Engineer: The target is a twin-arginine translocation signal domain-containing protein: MKRREFLKKASTVATIGGVVATAGCIGGGGGLEIQSHRASSGMFGGLEIVGTAKNTSSRTLSYAQVEAVFYDSRGTQLESGFDNINNLGAGRTWEFSIPYLGFDESRVHSYEVFAR

The starting binder is a nanobody, numbered sequentially along its chain: QVQLVESGGGSVQAGGSLRLSCAASGSISSFYLVGWFRQAPGKEREGVAALLISYGKLYYADSVKGRFTVSLDNAKNTVYLQMNSLKPEDTALYYCAALREKIHGEIEEDDFDYWGQGTQVTVSA

This is the structural model for those sequences.
Amino acid sequence: MKRREFLKKASTVATIGGVVATAGCIGGGGGLEIQSHRASSGMFGGLEIVGTAKNTSSRTLSYAQVEAVFYDSRGTQLESGFDNINNLGAGRTWEFSIPYLGFDESRVHSYEVFAR
Amino acid sequence: QVQLVESGGGSVQAGGSLRLSCAASGSISSFYLVGWFRQAPGKEREGVAALLISYGKLYYADSVKGRFTVSLDNAKNTVYLQMNSLKPEDTALYYCAALREKIHGEIEEDDFDYWGQGTQVTVSA
Repeated sequence: MKRREFLKKASTVATIGGVVATAGCIGGGGGLEIQSHRASSGMFGGLEIVGTAKNTSSRTLSYAQVEAVFYDSRGTQLESGFDNINNLGAGRTWEFSIPYLGFDESRVHSYEVFAR
Repeated sequence: QVQLVESGGGSVQAGGSLRLSCAASGSISSFYLVGWFRQAPGKEREGVAALLISYGKLYYADSVKGRFTVSLDNAKNTVYLQMNSLKPEDTALYYCAALREKIHGEIEEDDFDYWGQGTQVTVSA
């Protein structure tokens, strides 16, 4: 097994509340590229991941998705969430907003985002 | 076309409780999110609590966590805000608002499609 193959699912990890942050480029299937992401407190106090993704291909993506996977301080995986859009035109940028759907925001230590 | 009507406001002494109702004229289960806002005299309107309808996910501002609870009665097309342990700082005009569909990006106050006219809550020391 090549070392580079297990890194194809590499993700950007960033923190909320000043805990753990890791950033990186995530290549998406079909040309979707995540260009920015951050944890945010919504206007009602909830945790969400907001950011931008760009269709870097020359064709319309009929379906584009960004998934966020959340972890506690021990690295235990918590609830995940996603956002999606249909018919994202070539070269266009999409703003995504992914709510954390668990009831335990205080446990969230870090997250990763994946273009799908 | 959808109307939201708040009720249940009133005057209460600190430590008391009130339950606000937000009744919708249409199917409340078809909304993406229903939120409660409040505006105190001389202050900007702020988010208080919300329900993400499809997921049953509840949100609370830090200032009200542990004291306020949001619930939904689908049969009555009504969202409730139970307010316990009320403080003078909770004095405000309370609004409910609904967002029909998920938007792209962060939700902002002006993204909400429907607003009630508000119900006054007054908490005396």

Where do they meet?

Analyst: The target's Met43 and Phe44 sit against the binder's framework and loops. CDR2 meets the target's Pro99 and Leu101, while CDR3 lies along strands bearing Arg38, Asp83 and Trp94 to Ser97. Every structure and outcome here is computed, and nothing is measured.

Engineer: With the starting binder as the reference, what about Lys102 to Phe with Glu108 to Lys, in CDR3?

Analyst: Predicted affinity falls sharply. Phe still touches the target's Asp83 but loses lysine's hydrogen bond to the Ser97 backbone. Binder position 108 only grazes the target's Met43 either way. This variant cannot separate the mutations.

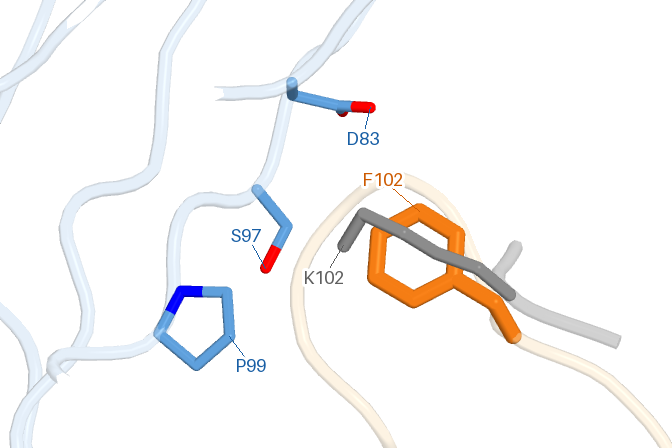
Lys102 to Phe near the target's Asp83, Ser97 and Pro99, with the old side chain gray, the new one orange and target residues blue. The close-ups each come from a single predicted structure, whose polar contacts are dashed; the text follows the consensus of the predictions, so the two can differ.

Engineer: And Lys102 to Phe alone?

Analyst: That is expected to hurt badly too. The hydrogen bond to the target's Ser97 goes, as does the backbone bond between binder Gly105 and target Glu95. An aromatic ring probably suits this polar spot poorly.

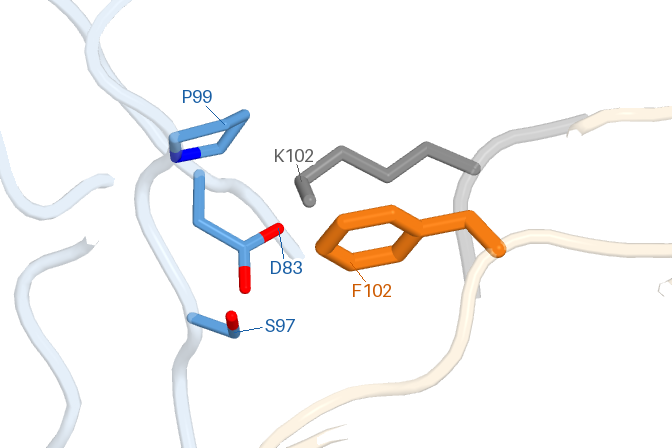
Lys102 to Phe beside the target's Asp83, Ser97 and Pro99.

Engineer: What does Gly105 to Met do in CDR3?

Analyst: It brings a large fall in predicted affinity. Met reaches the target's Val50, Gly51 and Glu95, but glycine's backbone bond to Glu95 disappears, and binder Lys102 loses its contacts. A side chain may keep the backbones from pairing.

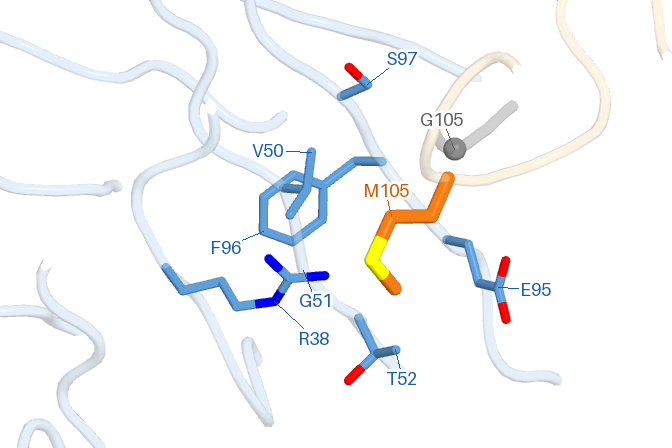
Gly105 to Met near the target's Val50, Gly51 and Glu95.

Engineer: How about Ile103 to Pro, in the same loop?

Analyst: Predicted affinity rises, and this becomes the reference. Neither residue holds a steady target contact, and binder His104 even leaves the target's Trp94, so contacts don't explain the gain. Proline may steady the loop by restricting its backbone.

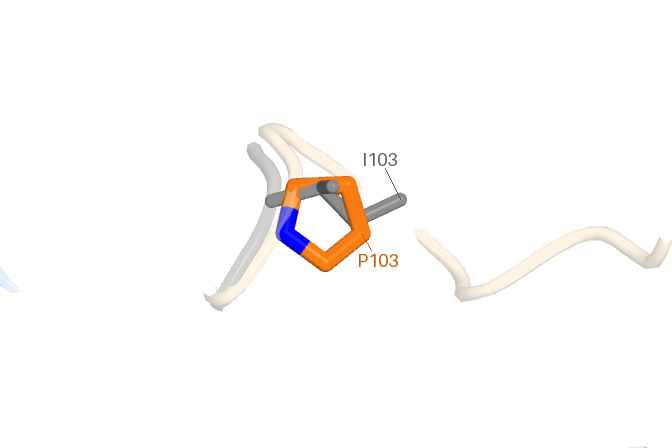
Ile103 to Pro, with no target residue near enough to draw.

Engineer: Tyr32 to Leu in CDR1, with Tyr59 to Trp in CDR2?

Analyst: The pair is expected to hurt greatly, and no reliable bound arrangement emerges. In the reference, Tyr32 skims the target's Pro99, while Tyr59 rests on Phe44 and Gly46. Trp may be too bulky there, though either mutation could be responsible.

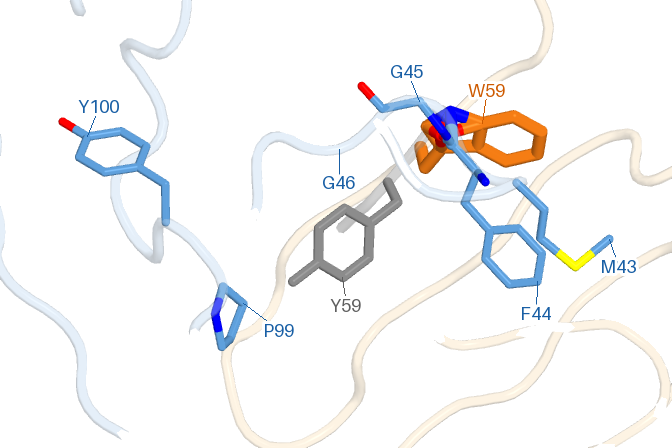
Tyr59 to Trp, with the target's Phe44, Gly46 and Pro99.

Engineer: What about Tyr55 to Trp in CDR2, with Gly105 to Leu?

Analyst: Predicted affinity drops steeply. Trp keeps tyrosine's contact with the target's Leu101, while Leu touches Glu95 without glycine's backbone bond. The resemblance to Met105 makes Leu the likelier cause, but it isn't isolated.

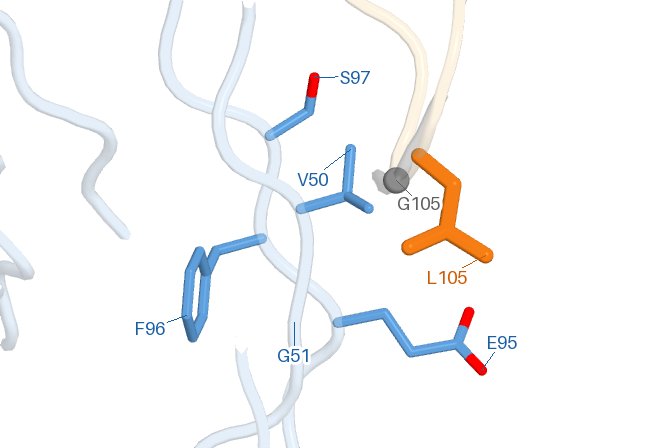
Gly105 to Leu near the target's Val50, Glu95 and Ser97.

Engineer: And Leu33 to Trp in CDR1?

Analyst: A large loss of affinity is predicted. Both residues lie against the target's Phe44, so the contacts offer no clear explanation. The larger ring may crowd the space that Phe44 occupies.

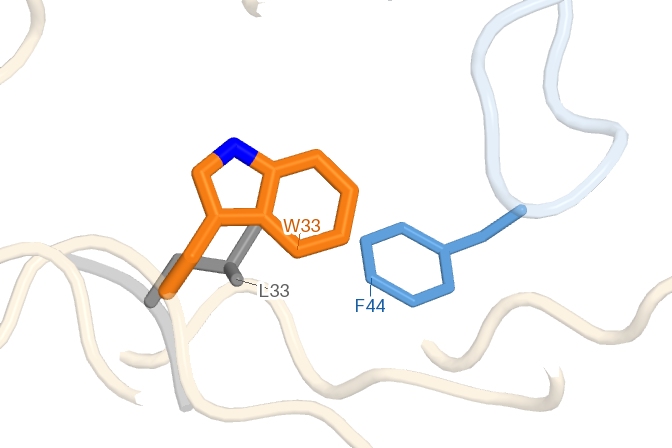
Leu33 to Trp beside the target's Phe44.

Engineer: How does CDR3 take Glu109 to Phe with Phe112 to Trp?

Analyst: Predicted affinity holds about level, so the reference stays. Phe109 packs against the target's Met43, which Glu only brushed, and Trp112 covers Met43 as well as Phe44. However, binder Tyr60 and Ala61 lose their backbone bonds to Phe44, perhaps cancelling the added hydrophobic contact.

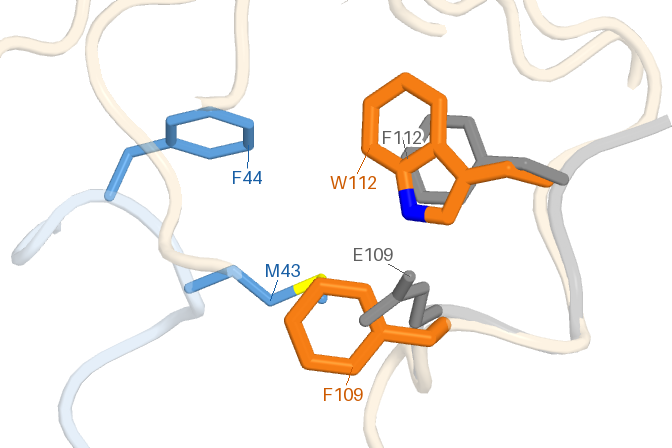
Glu109 to Phe and Phe112 to Trp, with the target's Met43 and Phe44.

Engineer: What happens with Gly105 to Pro?

Analyst: It is expected to hurt severely. Pro touches the target's Glu95 and makes a backbone hydrogen bond to Ser97, but the bond to Glu95 is gone. Proline has no backbone NH to donate, and all the replacements here lose that pairing, suggesting that it needs glycine.

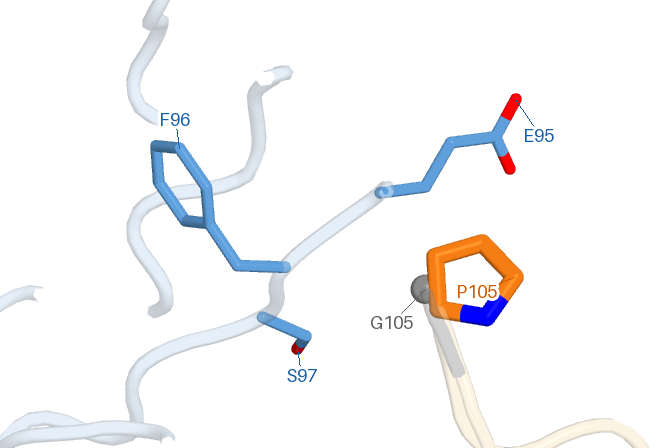
Gly105 to Pro beside the target's Glu95, Phe96 and Ser97.

Engineer: And Lys102 to Asn?

Analyst: Predicted affinity falls a long way. In this reference, lysine forms a salt bridge with the target's Asp83 and bonds to the Ser97 backbone. The shorter, neutral Asn scarcely reaches Asp83. Binder His104 gains hydrogen bonds to the target's Asp83 and Asn84, but Gly105 loses its pairing with Glu95.

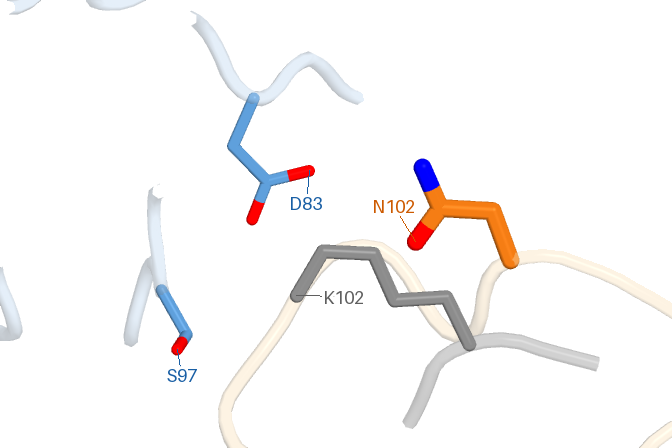
Lys102 to Asn near the target's Asp83 and Ser97.

Engineer: What about Leu58 to Pro with Tyr59 to Phe, in CDR2?

Analyst: Together they are expected to help, and the variant becomes the reference, keeping Pro103. Pro58 meets the target's Phe103, whereas Leu had no lasting contact. Phe59 keeps tyrosine's packing against Phe44 and Gly46, and binder His104 regains the target's Trp94. The new nonpolar contact may contribute, but neither mutation can take sole credit.

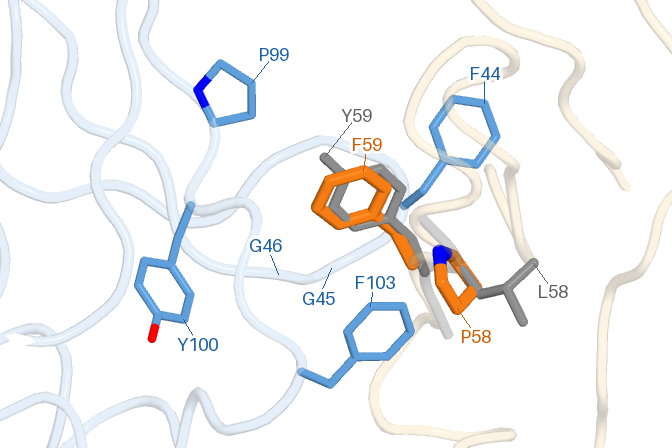
Leu58 to Pro and Tyr59 to Phe, with the target's Phe44, Gly46 and Phe103.

Engineer: How about Glu106 to Arg in CDR3?

Analyst: Predicted affinity barely moves, and the reference stands. Glu forms a salt bridge with the target's Arg38 while sitting near the like-charged Glu48. Arg reverses this, bridging to Glu48 near Arg38, and still touches Val50. Either charge seems to get both attraction and repulsion.

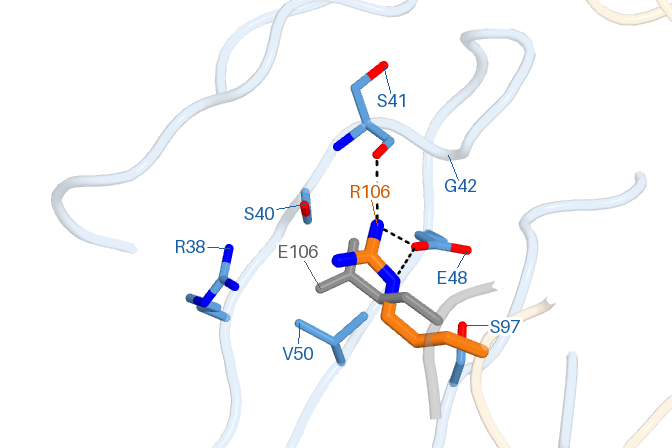
Glu106 to Arg among the target's Arg38, Glu48 and Val50.

Engineer: And Lys102 to Ser?

Analyst: Little change in affinity is predicted, so Lys stays. Ser gives up the bonds to the target's Asp83 and Ser97, while binder His104 gains bonds to Asn84. Unlike with Asn or Phe in earlier references, Gly105 keeps its pairing. That may explain the tolerance, and the salt bridge appears dispensable here.

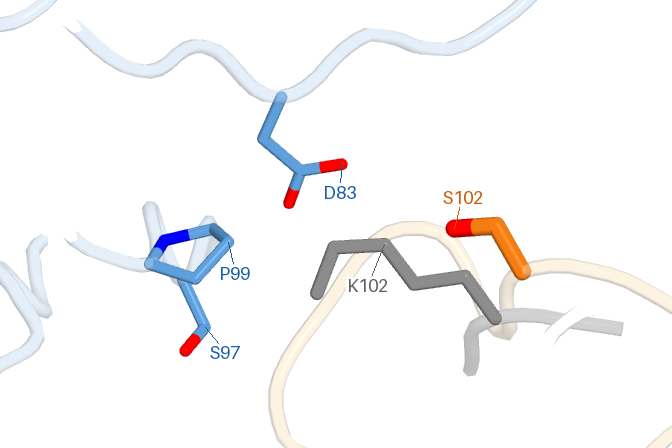
Lys102 to Ser near the target's Asp83, Ser97 and Pro99.

Engineer: What about Gly35 to Arg in CDR1, with Ala50 to Leu in CDR2?

Analyst: Predicted affinity plunges, with no dependable model of the complex. In the reference, Ala50 packs against the target's Phe44 and Gly35 lies just within reach. Larger side chains could fill the room its ring needs, though their separate effects are unknown.

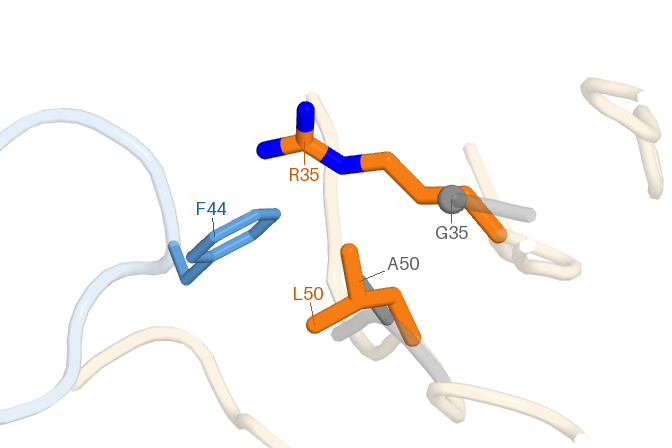
Gly35 to Arg and Ala50 to Leu, with the target's Phe44.

Engineer: Gly56 to Arg in CDR2, with Glu109 to Asp?

Analyst: They are expected to make little difference, and neither is kept. Before and after, binder position 56 only skims the target's Phe103, and 109 hardly meets Met43. Both seem peripheral.

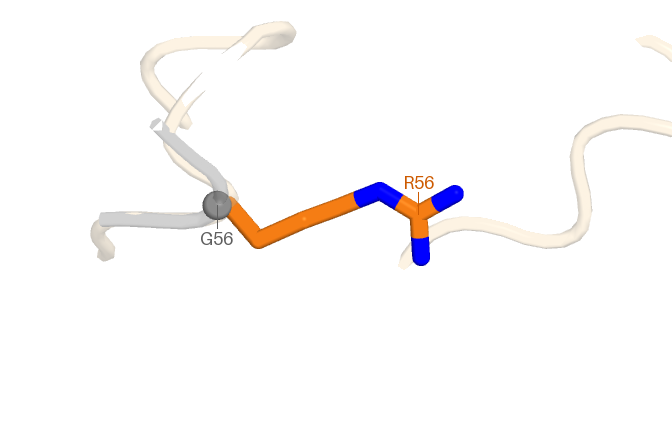
Gly56 to Arg, with no target residue close enough to show.

Engineer: What does Lys102 to His do?

Analyst: Predicted affinity falls. His retains contact with the target's Asp83 and the bond to Ser97, but loses the salt bridge. Since Ser manages without that bridge, the ring's shape may be the trouble.

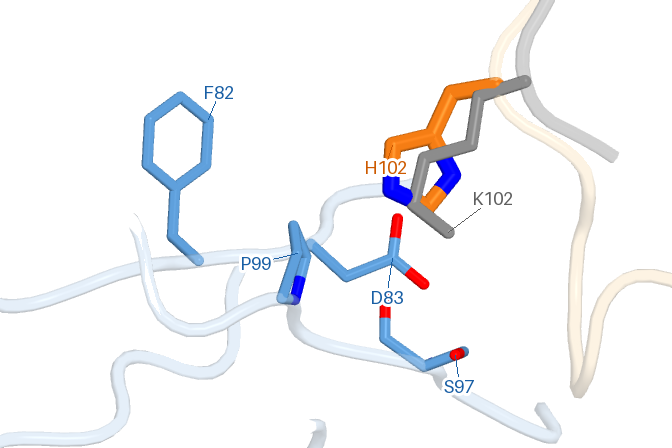
Lys102 to His near the target's Phe82, Asp83 and Ser97.

Engineer: And Phe112 to Trp alone?

Analyst: It is expected to hurt. Trp adds the target's Met43 to the existing Phe44 contact, but binder Leu52 loses the target's Pro99. The extra bulk may shift the binder. The earlier neutral result included Phe109 and used a different reference.

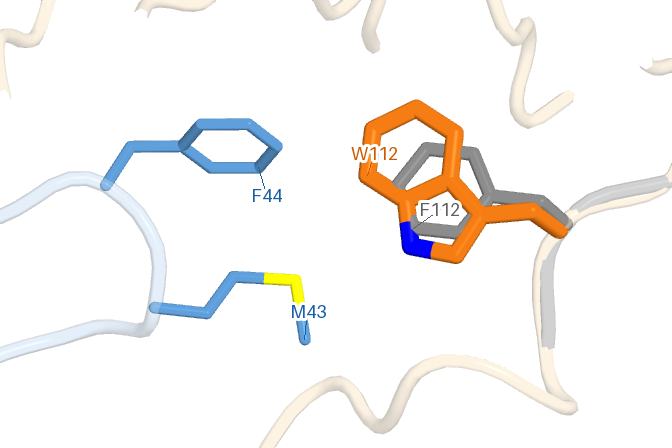
Phe112 to Trp beside the target's Met43 and Phe44.

Engineer: What about Phe59 to Tyr with His104 to Gly?

Analyst: Predicted affinity goes down. Tyr59 keeps the contacts with the target's Phe44 and Gly46. Gly104 gives up histidine's packing against Ile85 and Trp94 and merely brushes Glu95, while binder Lys102 loses its packing against the target's Asp83. Removing histidine is a plausible cause, but the restored tyrosine may contribute.

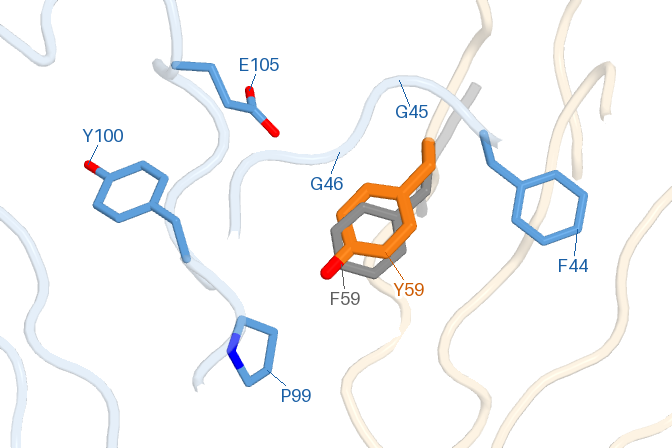
Phe59 to Tyr near the target's Phe44, Gly46 and Pro99.

Engineer: Which design is best overall?

Analyst: The one with Leu58 to Pro, Tyr59 to Phe and Ile103 to Pro. Its predicted affinity exceeds the starting binder's, and its interface is modelled with confidence: QVQLVESGGGSVQAGGSLRLSCAASGSISSFYLVGWFRQAPGKEREGVAALLISYGKPFYADSVKGRFTVSLDNAKNTVYLQMNSLKPEDTALYYCAALREKPHGEIEEDDFDYWGQGTQVTVSA

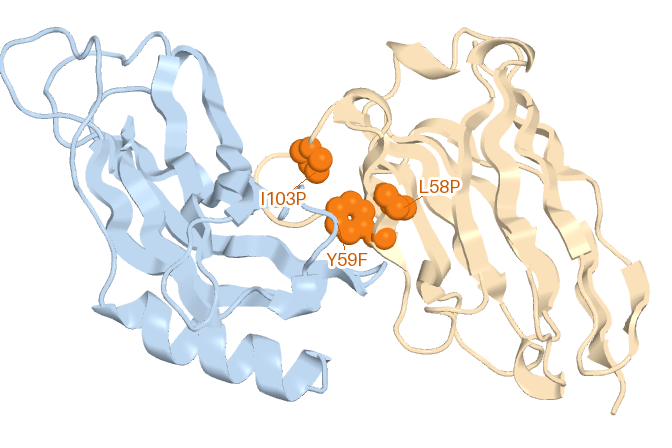
The final complex, with the target pale blue, the binder pale orange and the side chains that differ from the start as orange spheres.

Engineer: So what does this target want from a binder?

Analyst: The predictions favor a hydrophobic seat for the target's Phe44, built from binder Phe37, Ala50, Phe59 and Phe112, with backbone bonds from Tyr60 and Ala61. They disfavor Trp at binder positions 33 and, on its own, 112, and caution against enlarging 35 and 50 together.

In CDR2, the favored design sets Leu52, Tyr55 and Pro58 against the target's nonpolar Pro99, Leu101 and Phe103, while Lys57 forms a salt bridge with the target's Glu105.

In CDR3, the predictions favor proline at 103, histidine at 104 against the target's Ile85, and especially glycine at 105, paired with the target's Glu95. Binder position 106 accepts Glu or Arg. Position 102 suits Lys and tolerates Ser, but Phe, Asn and His are best avoided. Added contact that costs backbone pairing brings no predicted gain in these variants.